# Editing a nanobody against YmaF

The nanobody covers a patch of β-strands and neighbouring loops on YmaF from Sporomusaceae, with acidic side chains on one side and aromatic and aliphatic ones on the other. All structures and binding effects here are computed, not measured.

Target sequence: MSEEQERKPGHEDNEGRRGVHVHGYNTLTEVADEHQHVIMGVSAPARLAEGSHIHRVRGRTSFHVDHWHWYDVLSGPAVAMPGGQHIHYFAGETSFDDNHTHDYSGVLGLSPDVMDDDCDDDKYYMMKPKYPKRD

Starting nanobody, the first lead: QVQLQESGGGLVQPGGSLRLSCAASGDKVKIFIMGWYRQSPGKQRELVATILITGRAIHVYSVKGRFTISRENAKNAWYLQMNSLKPEDTGVYYCHALGGGSQESWGQGTQVTVSS

Folding the sequences together gives this model.
């Protein structure tokens, strides 16, 4: 039991402090059924995975041609960028609505690797998405 | 699974050009994000360029204006045109693919050496 030392905030908990950061995103779906949608928003807070961290990316596409689609995907791991910042990639297929889907891919924009403090209790709900039922 | 094979590396003088190619094969070969990374000796693998499913290209600042990523969807292939090469561009270049659900695949790498 030589490791009774608890991890201190800011030194060994940088991954935990990263756990409260988010990324913005804005991308277009591939064209399907002669149209496309915008996928834009803010990711869920980080969570540890794949030797790094990832984010959930979920929401509704833009409303276009009298419908929208749901999307819900986990990002890939952090991709390091200059200045102690990082991005993530995400890709997937939307929900099936109006007899089609769209494929999409995008980038979670720059966010710092280290955060001082970002206390937010909403992260629990952001990690358990549900698609609405459809016909 | 998707298998990736790079080609087109080699030895070139500063100011020269090379064109790297990546071909994907295997089951469920729809690729949503295609990319190139590089690794210099003793350094971490770093992003060079990415191209999204819509064709939007993203290049890191150090290669912007000199390198161009492009894709051929019908062949599940993508390319990196490298112009005005510098000794700092020396390294092993890896192609990278992201499928639906963010599943990654990597090539084995092709050596690029820029030396006089």

Numbering runs sequentially along each chain, not by an antibody scheme.

## Mutant 1

Is K30R + E104F predicted to weaken or strengthen the association with YmaF?

Result: It weakens it. In CDR1, Lys30 forms salt bridges with target Glu30 and Asp103, whereas arginine pairs with Glu93 and Asp103. In CDR3, Glu104 grazes target Pro77, but phenylalanine lies against Ala49 and Glu50. The whole binder docks differently, obscuring each edit's role.

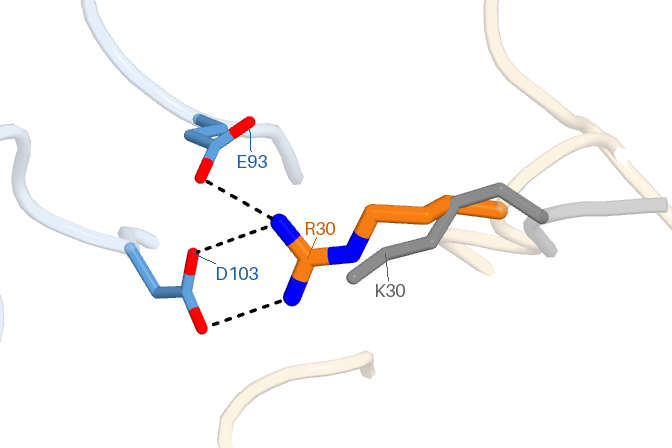
K30R near target Glu93 and Asp103, with the old binder overlaid on the new pose (old side chain gray, new orange, target blue). Dashes in these pictures mark polar contacts in a single prediction; the text goes by what most predictions agree on, which may be fewer bonds.

## Mutant 2

Which is predicted to bind more tightly, T54S + L98V or the current lead?

Result: The current lead. Shrinking CDR2's Thr54 trades packing on target Leu28 for a backbone hydrogen bond to Glu30. CDR3's Val98 still meets target Tyr89, as leucine does. Despite new contacts elsewhere, the lost nonpolar packing may cost more.

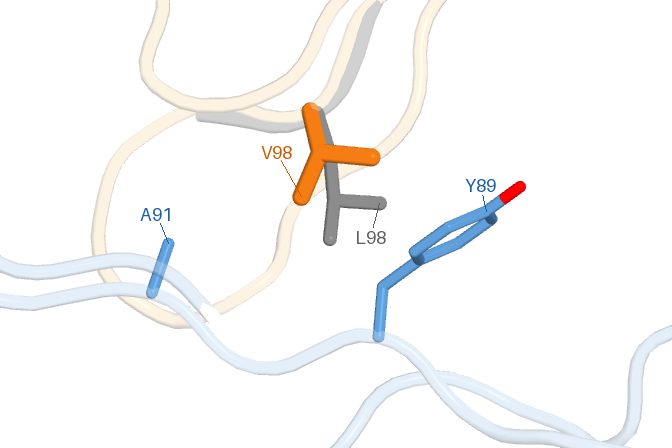
L98V beside target Tyr89 and Ala91.

## Mutant 3

Would T50W + L52N be expected to outcompete the current lead?

Result: No, it would plausibly lose badly, and no reliable pose emerges. In the lead's CDR2, Thr50 hydrogen-bonds to and rests on target Tyr89, while Leu52 covers Gly106. Tryptophan may be too bulky here, or asparagine too polar.

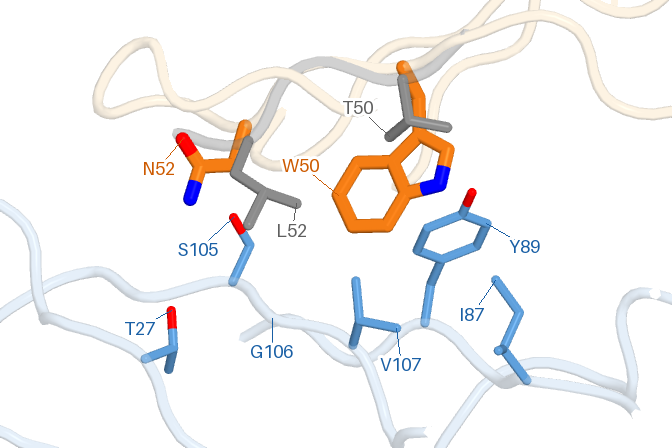
T50W + L52N overlaid on the lead's pose, near target Tyr89 and Gly106.

## Mutant 4

Does I53L + R56E weaken or strengthen the modelled association?

Result: It weakens it greatly, leaving the pose uncertain. CDR2's Ile53 sits against target Glu30, Tyr104 and Ser105, while Arg56 only brushes Asn26. Reversing a charge near an acidic surface could be the larger disturbance.

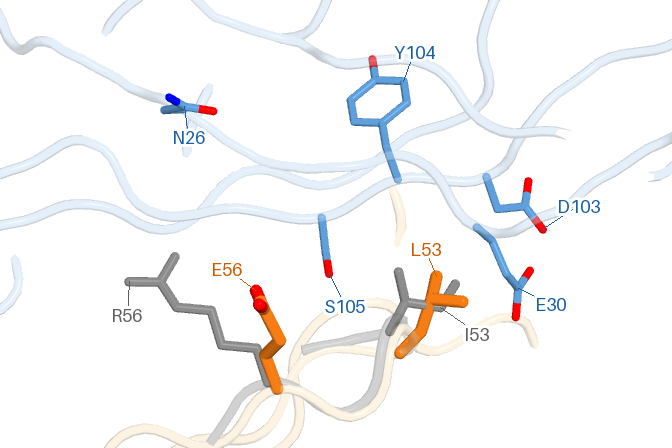
I53L + R56E overlaid on the lead's pose, near target Asn26, Glu30 and Tyr104.

## Mutant 5

Compare R56N + G101V with the current lead: which has the tighter predicted binding?

Result: The lead, by far; the mutant cannot be placed reliably. Besides removing Arg56's charge, it alters CDR3's Gly101, which bonds backbone to backbone with target Ala91. Branched valine may hinder that close approach.

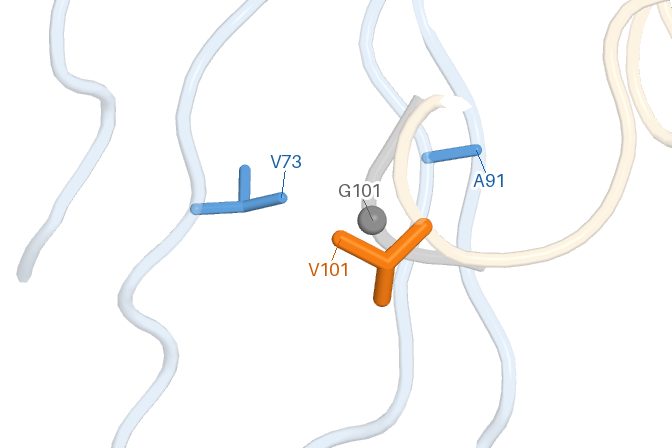
G101V near target Val73 and Ala91.

## Mutant 6

Would R56Y + S102G outcompete the current lead in the model?

Result: No, it falls far behind, with no dependable pose. Glycine lacks the hydroxyl with which CDR3's Ser102 can bond to target Leu74's backbone. Three different Arg56 replacements have now lost, so its charge may matter despite its slight contact, though each had a companion edit.

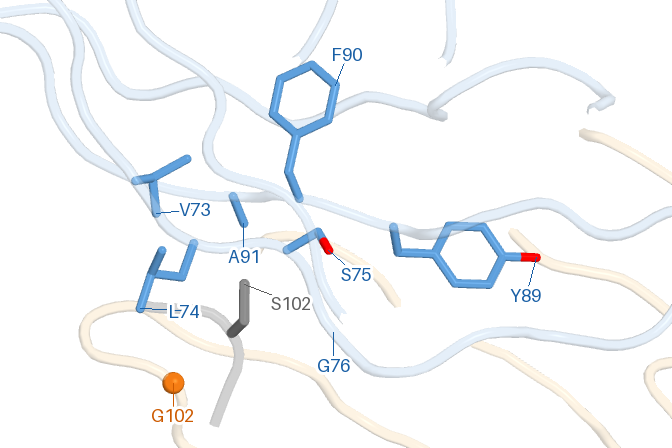
S102G overlaid on the lead's pose, near target Leu74 and Ala91.

## Mutant 7

Is I53L + G100R expected to weaken or strengthen the association?

Result: It strengthens it, and both edits enter the current lead. CDR3's Gly100 only skims target Ala91 and Gly92, but arginine forms salt bridges with Glu93 and Asp103, a likely source of the gain. Leu53 keeps the backbone hydrogen bond to target Ser105 and packs against Glu30, Asp103 and Tyr104. Framework Tyr37 and Arg45 also reach target Tyr131. Leucine is evidently tolerated at 53, casting more suspicion on R56E in mutant 4.

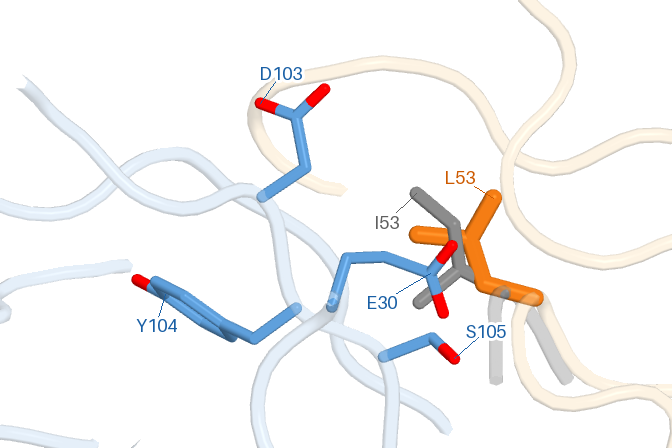
I53L among target Glu30, Asp103, Tyr104 and Ser105.

## Mutant 8

Which should bind more tightly by prediction, F32N + G99L or the current lead?

Result: The lead, by a wide margin; the mutant's placement is unresolved. CDR1's Phe32 spreads over target Ala91, Gly92 and Asp103, a flat patch that small, polar asparagine probably covers poorly. CDR3's Gly99 has only glancing contact with target Ala91.

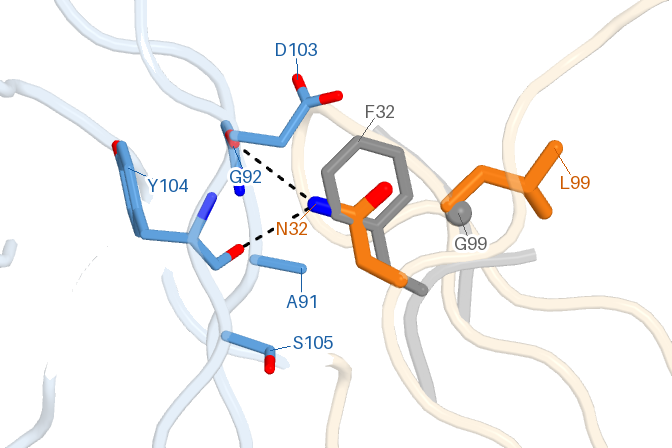
F32N + G99L near target Ala91, Gly92 and Asp103.

## Mutant 9

Would I33Y + G99M be predicted to outcompete the current lead?

Result: No, it would plausibly lose heavily, and it finds no convincing pose. CDR1's Ile33 nestles against target Tyr89 and Ser105, where tyrosine may not fit. Methionine's effect at binder position 99 cannot be separated from this.

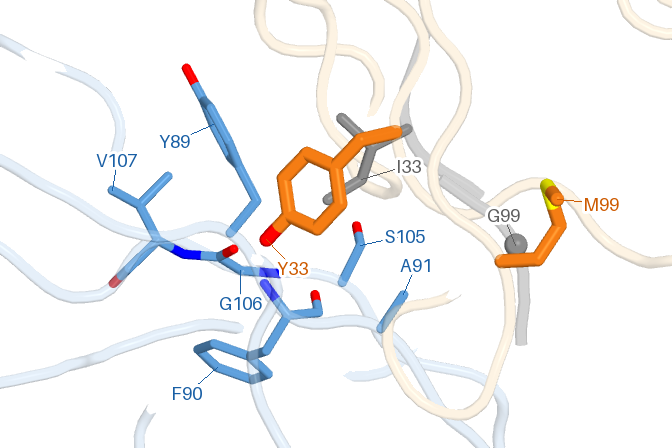
I33Y + G99M overlaid on the lead's pose, near target Tyr89, Ala91 and Ser105.

## Mutant 10

Does F32W + I58A weaken or strengthen the computed association?

Result: It weakens it sharply, with no trustworthy pose. CDR2's Ile58 hardly reaches target Val107, so suspicion falls on the larger ring at binder position 32, although alanine could also remove support for CDR2.

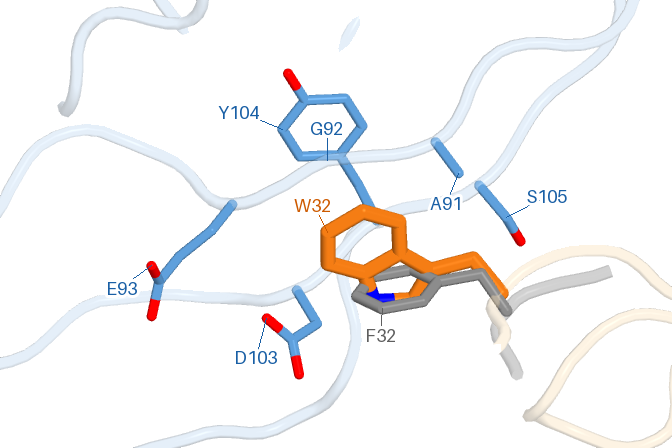
F32W overlaid on the lead's pose, near target Ala91, Gly92 and Asp103.

## Mutant 11

Compare L98D + S102D with the current lead: which is modelled as the tighter binder?

Result: The lead, by far; the mutant has no settled pose. The lead's Leu98 packs against target Tyr89 and Phe90, and its Ser102 bonds to the backbones of Leu74 and Ala91. Carboxylates probably suit neither aromatic packing nor nearby backbone carbonyls.

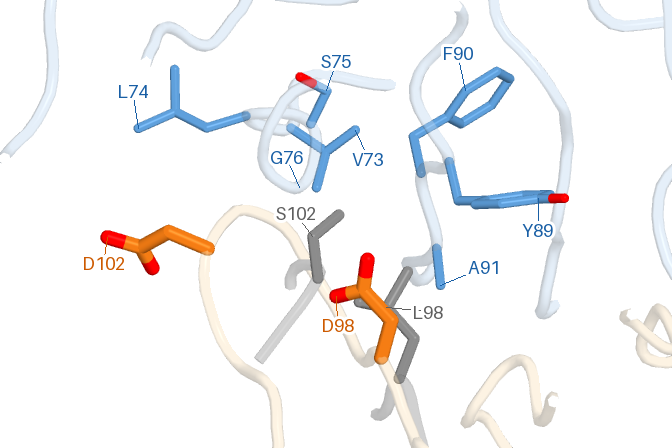
L98D + S102D overlaid on the lead's pose, near target Leu74, Tyr89, Phe90 and Ala91.

## Mutant 12

Would T54K + G101Y be expected to outcompete the current lead?

Result: No, it trails badly. Binder position 54 stays marginal, now skimming target Gln36. Tyr101 keeps the backbone bond to target Ala91, hydrogen-bonds to Glu93 and gains packing from Val73 to Pro129, but the framework loses its packing on target Tyr131. The ring may shift the binder, though the contacts do not clearly explain so large a drop.

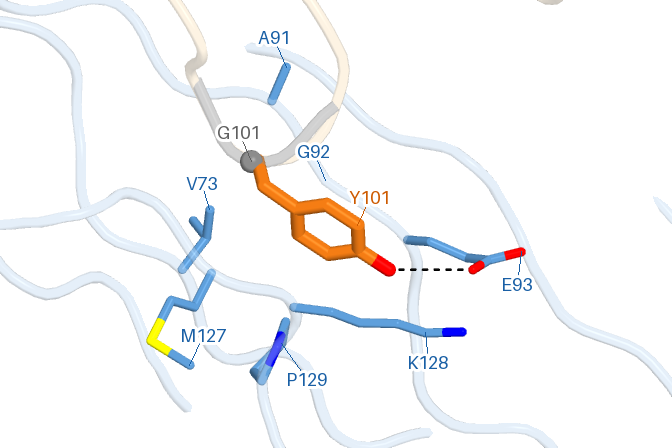
G101Y among target Val73, Ala91, Glu93, Lys128 and Pro129.

## Mutant 13

Is F32Y + L53V predicted to weaken or strengthen the association?

Result: It weakens it greatly. Tyr32 gains a hydrogen bond to target Asp103 but exchanges packing on Gly92 for Ser105. Shorter Val53 retains only target Glu30, losing Asp103, Tyr104 and the Ser105 hydrogen bond, which plausibly outweighs the gain.

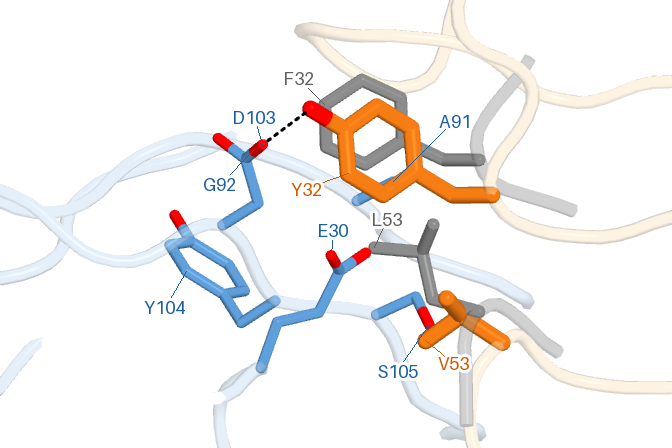
F32Y + L53V near target Glu30, Asp103, Tyr104 and Ser105.

## Mutant 14

Which has the tighter computed binding, L53V + S102G or the current lead?

Result: The lead, by a long way; the mutant's pose is uncertain. Valine shortens the binder's reach toward target Tyr104, and glycine removes the hydroxyl near target Leu74 and Ala91. Each edit has lost before with another partner, so both are suspect.

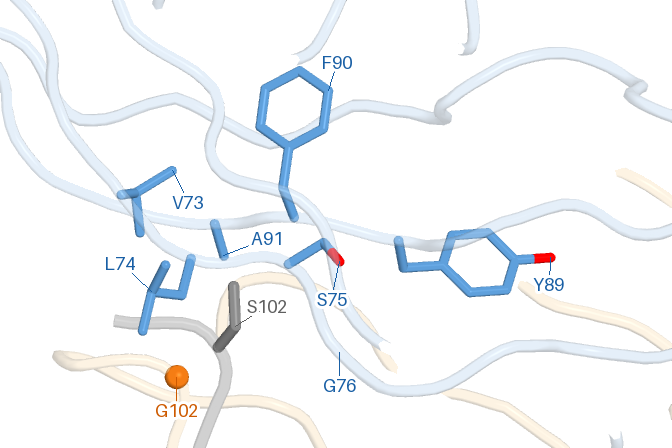
S102G overlaid on the lead's pose, near target Leu74, Ser75 and Ala91.

## Mutant 15

Would L98V + G99L be predicted to outcompete the current lead?

Result: Yes, plausibly it would, and both edits are kept. Val98 holds target Tyr89 but releases Phe90, while Leu99, like glycine, only grazes Ala91. Binder Tyr37 gains target Val79 and binder His96 gains Tyr89, as binder Leu52 loses Tyr89 and Val107. These exchanges do not clearly explain the improvement, which may reflect a reshaped CDR3. Both edits appear in earlier losers, so context matters.

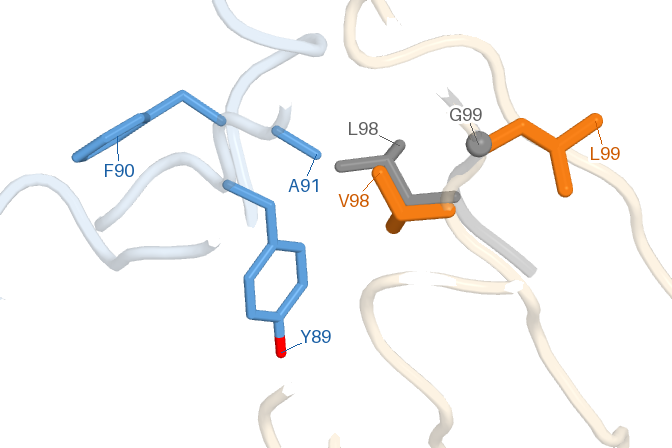
L98V + G99L near target Tyr89, Phe90 and Ala91.

## What YmaF wants from a binder

The best design carries I53L + L98V + G99L + G100R. It has a confidently modelled interface and is predicted to bind far better than the start.

Final sequence: QVQLQESGGGLVQPGGSLRLSCAASGDKVKIFIMGWYRQSPGKQRELVATILLTGRAIHVYSVKGRFTISRENAKNAWYLQMNSLKPEDTGVYYCHAVLRGSQESWGQGTQVTVSS

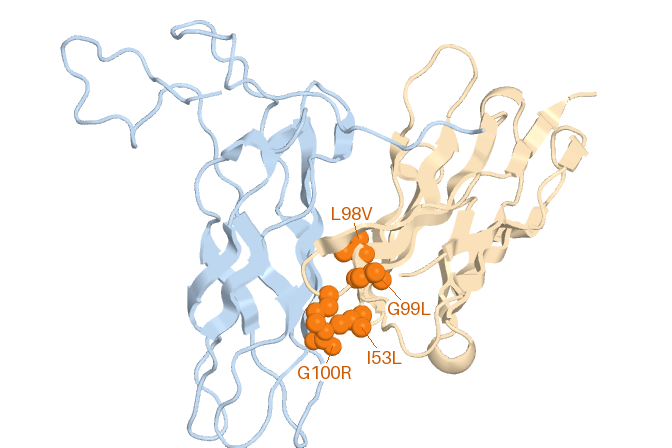
The final complex, with the target pale blue, the binder pale orange and the changed side chains as orange spheres.

The predictions favor positive binder residues, Lys30 and Arg100, facing target Glu30, Glu93 and Asp103. They favor Phe32 over target Ala91 and Gly92, and leucine or isoleucine at 53 against target Tyr104 and Ser105. Around target Tyr89, they favor compact Ile33, Thr50 and Val98, the last paired with Leu99. Binder Gly101 and Ser102 supply hydrogen bonds to the target's backbone, while framework Tyr37, Arg45 and Trp106 cover target Tyr131.

The predictions disfavor bulky rings at binder positions 33, 50 and 101, acids at 98 and 102, valine at 53, glycine at 102, and the tested replacements of Phe32 and Arg56. Because every mutant carries two edits, each of these preferences remains an inference.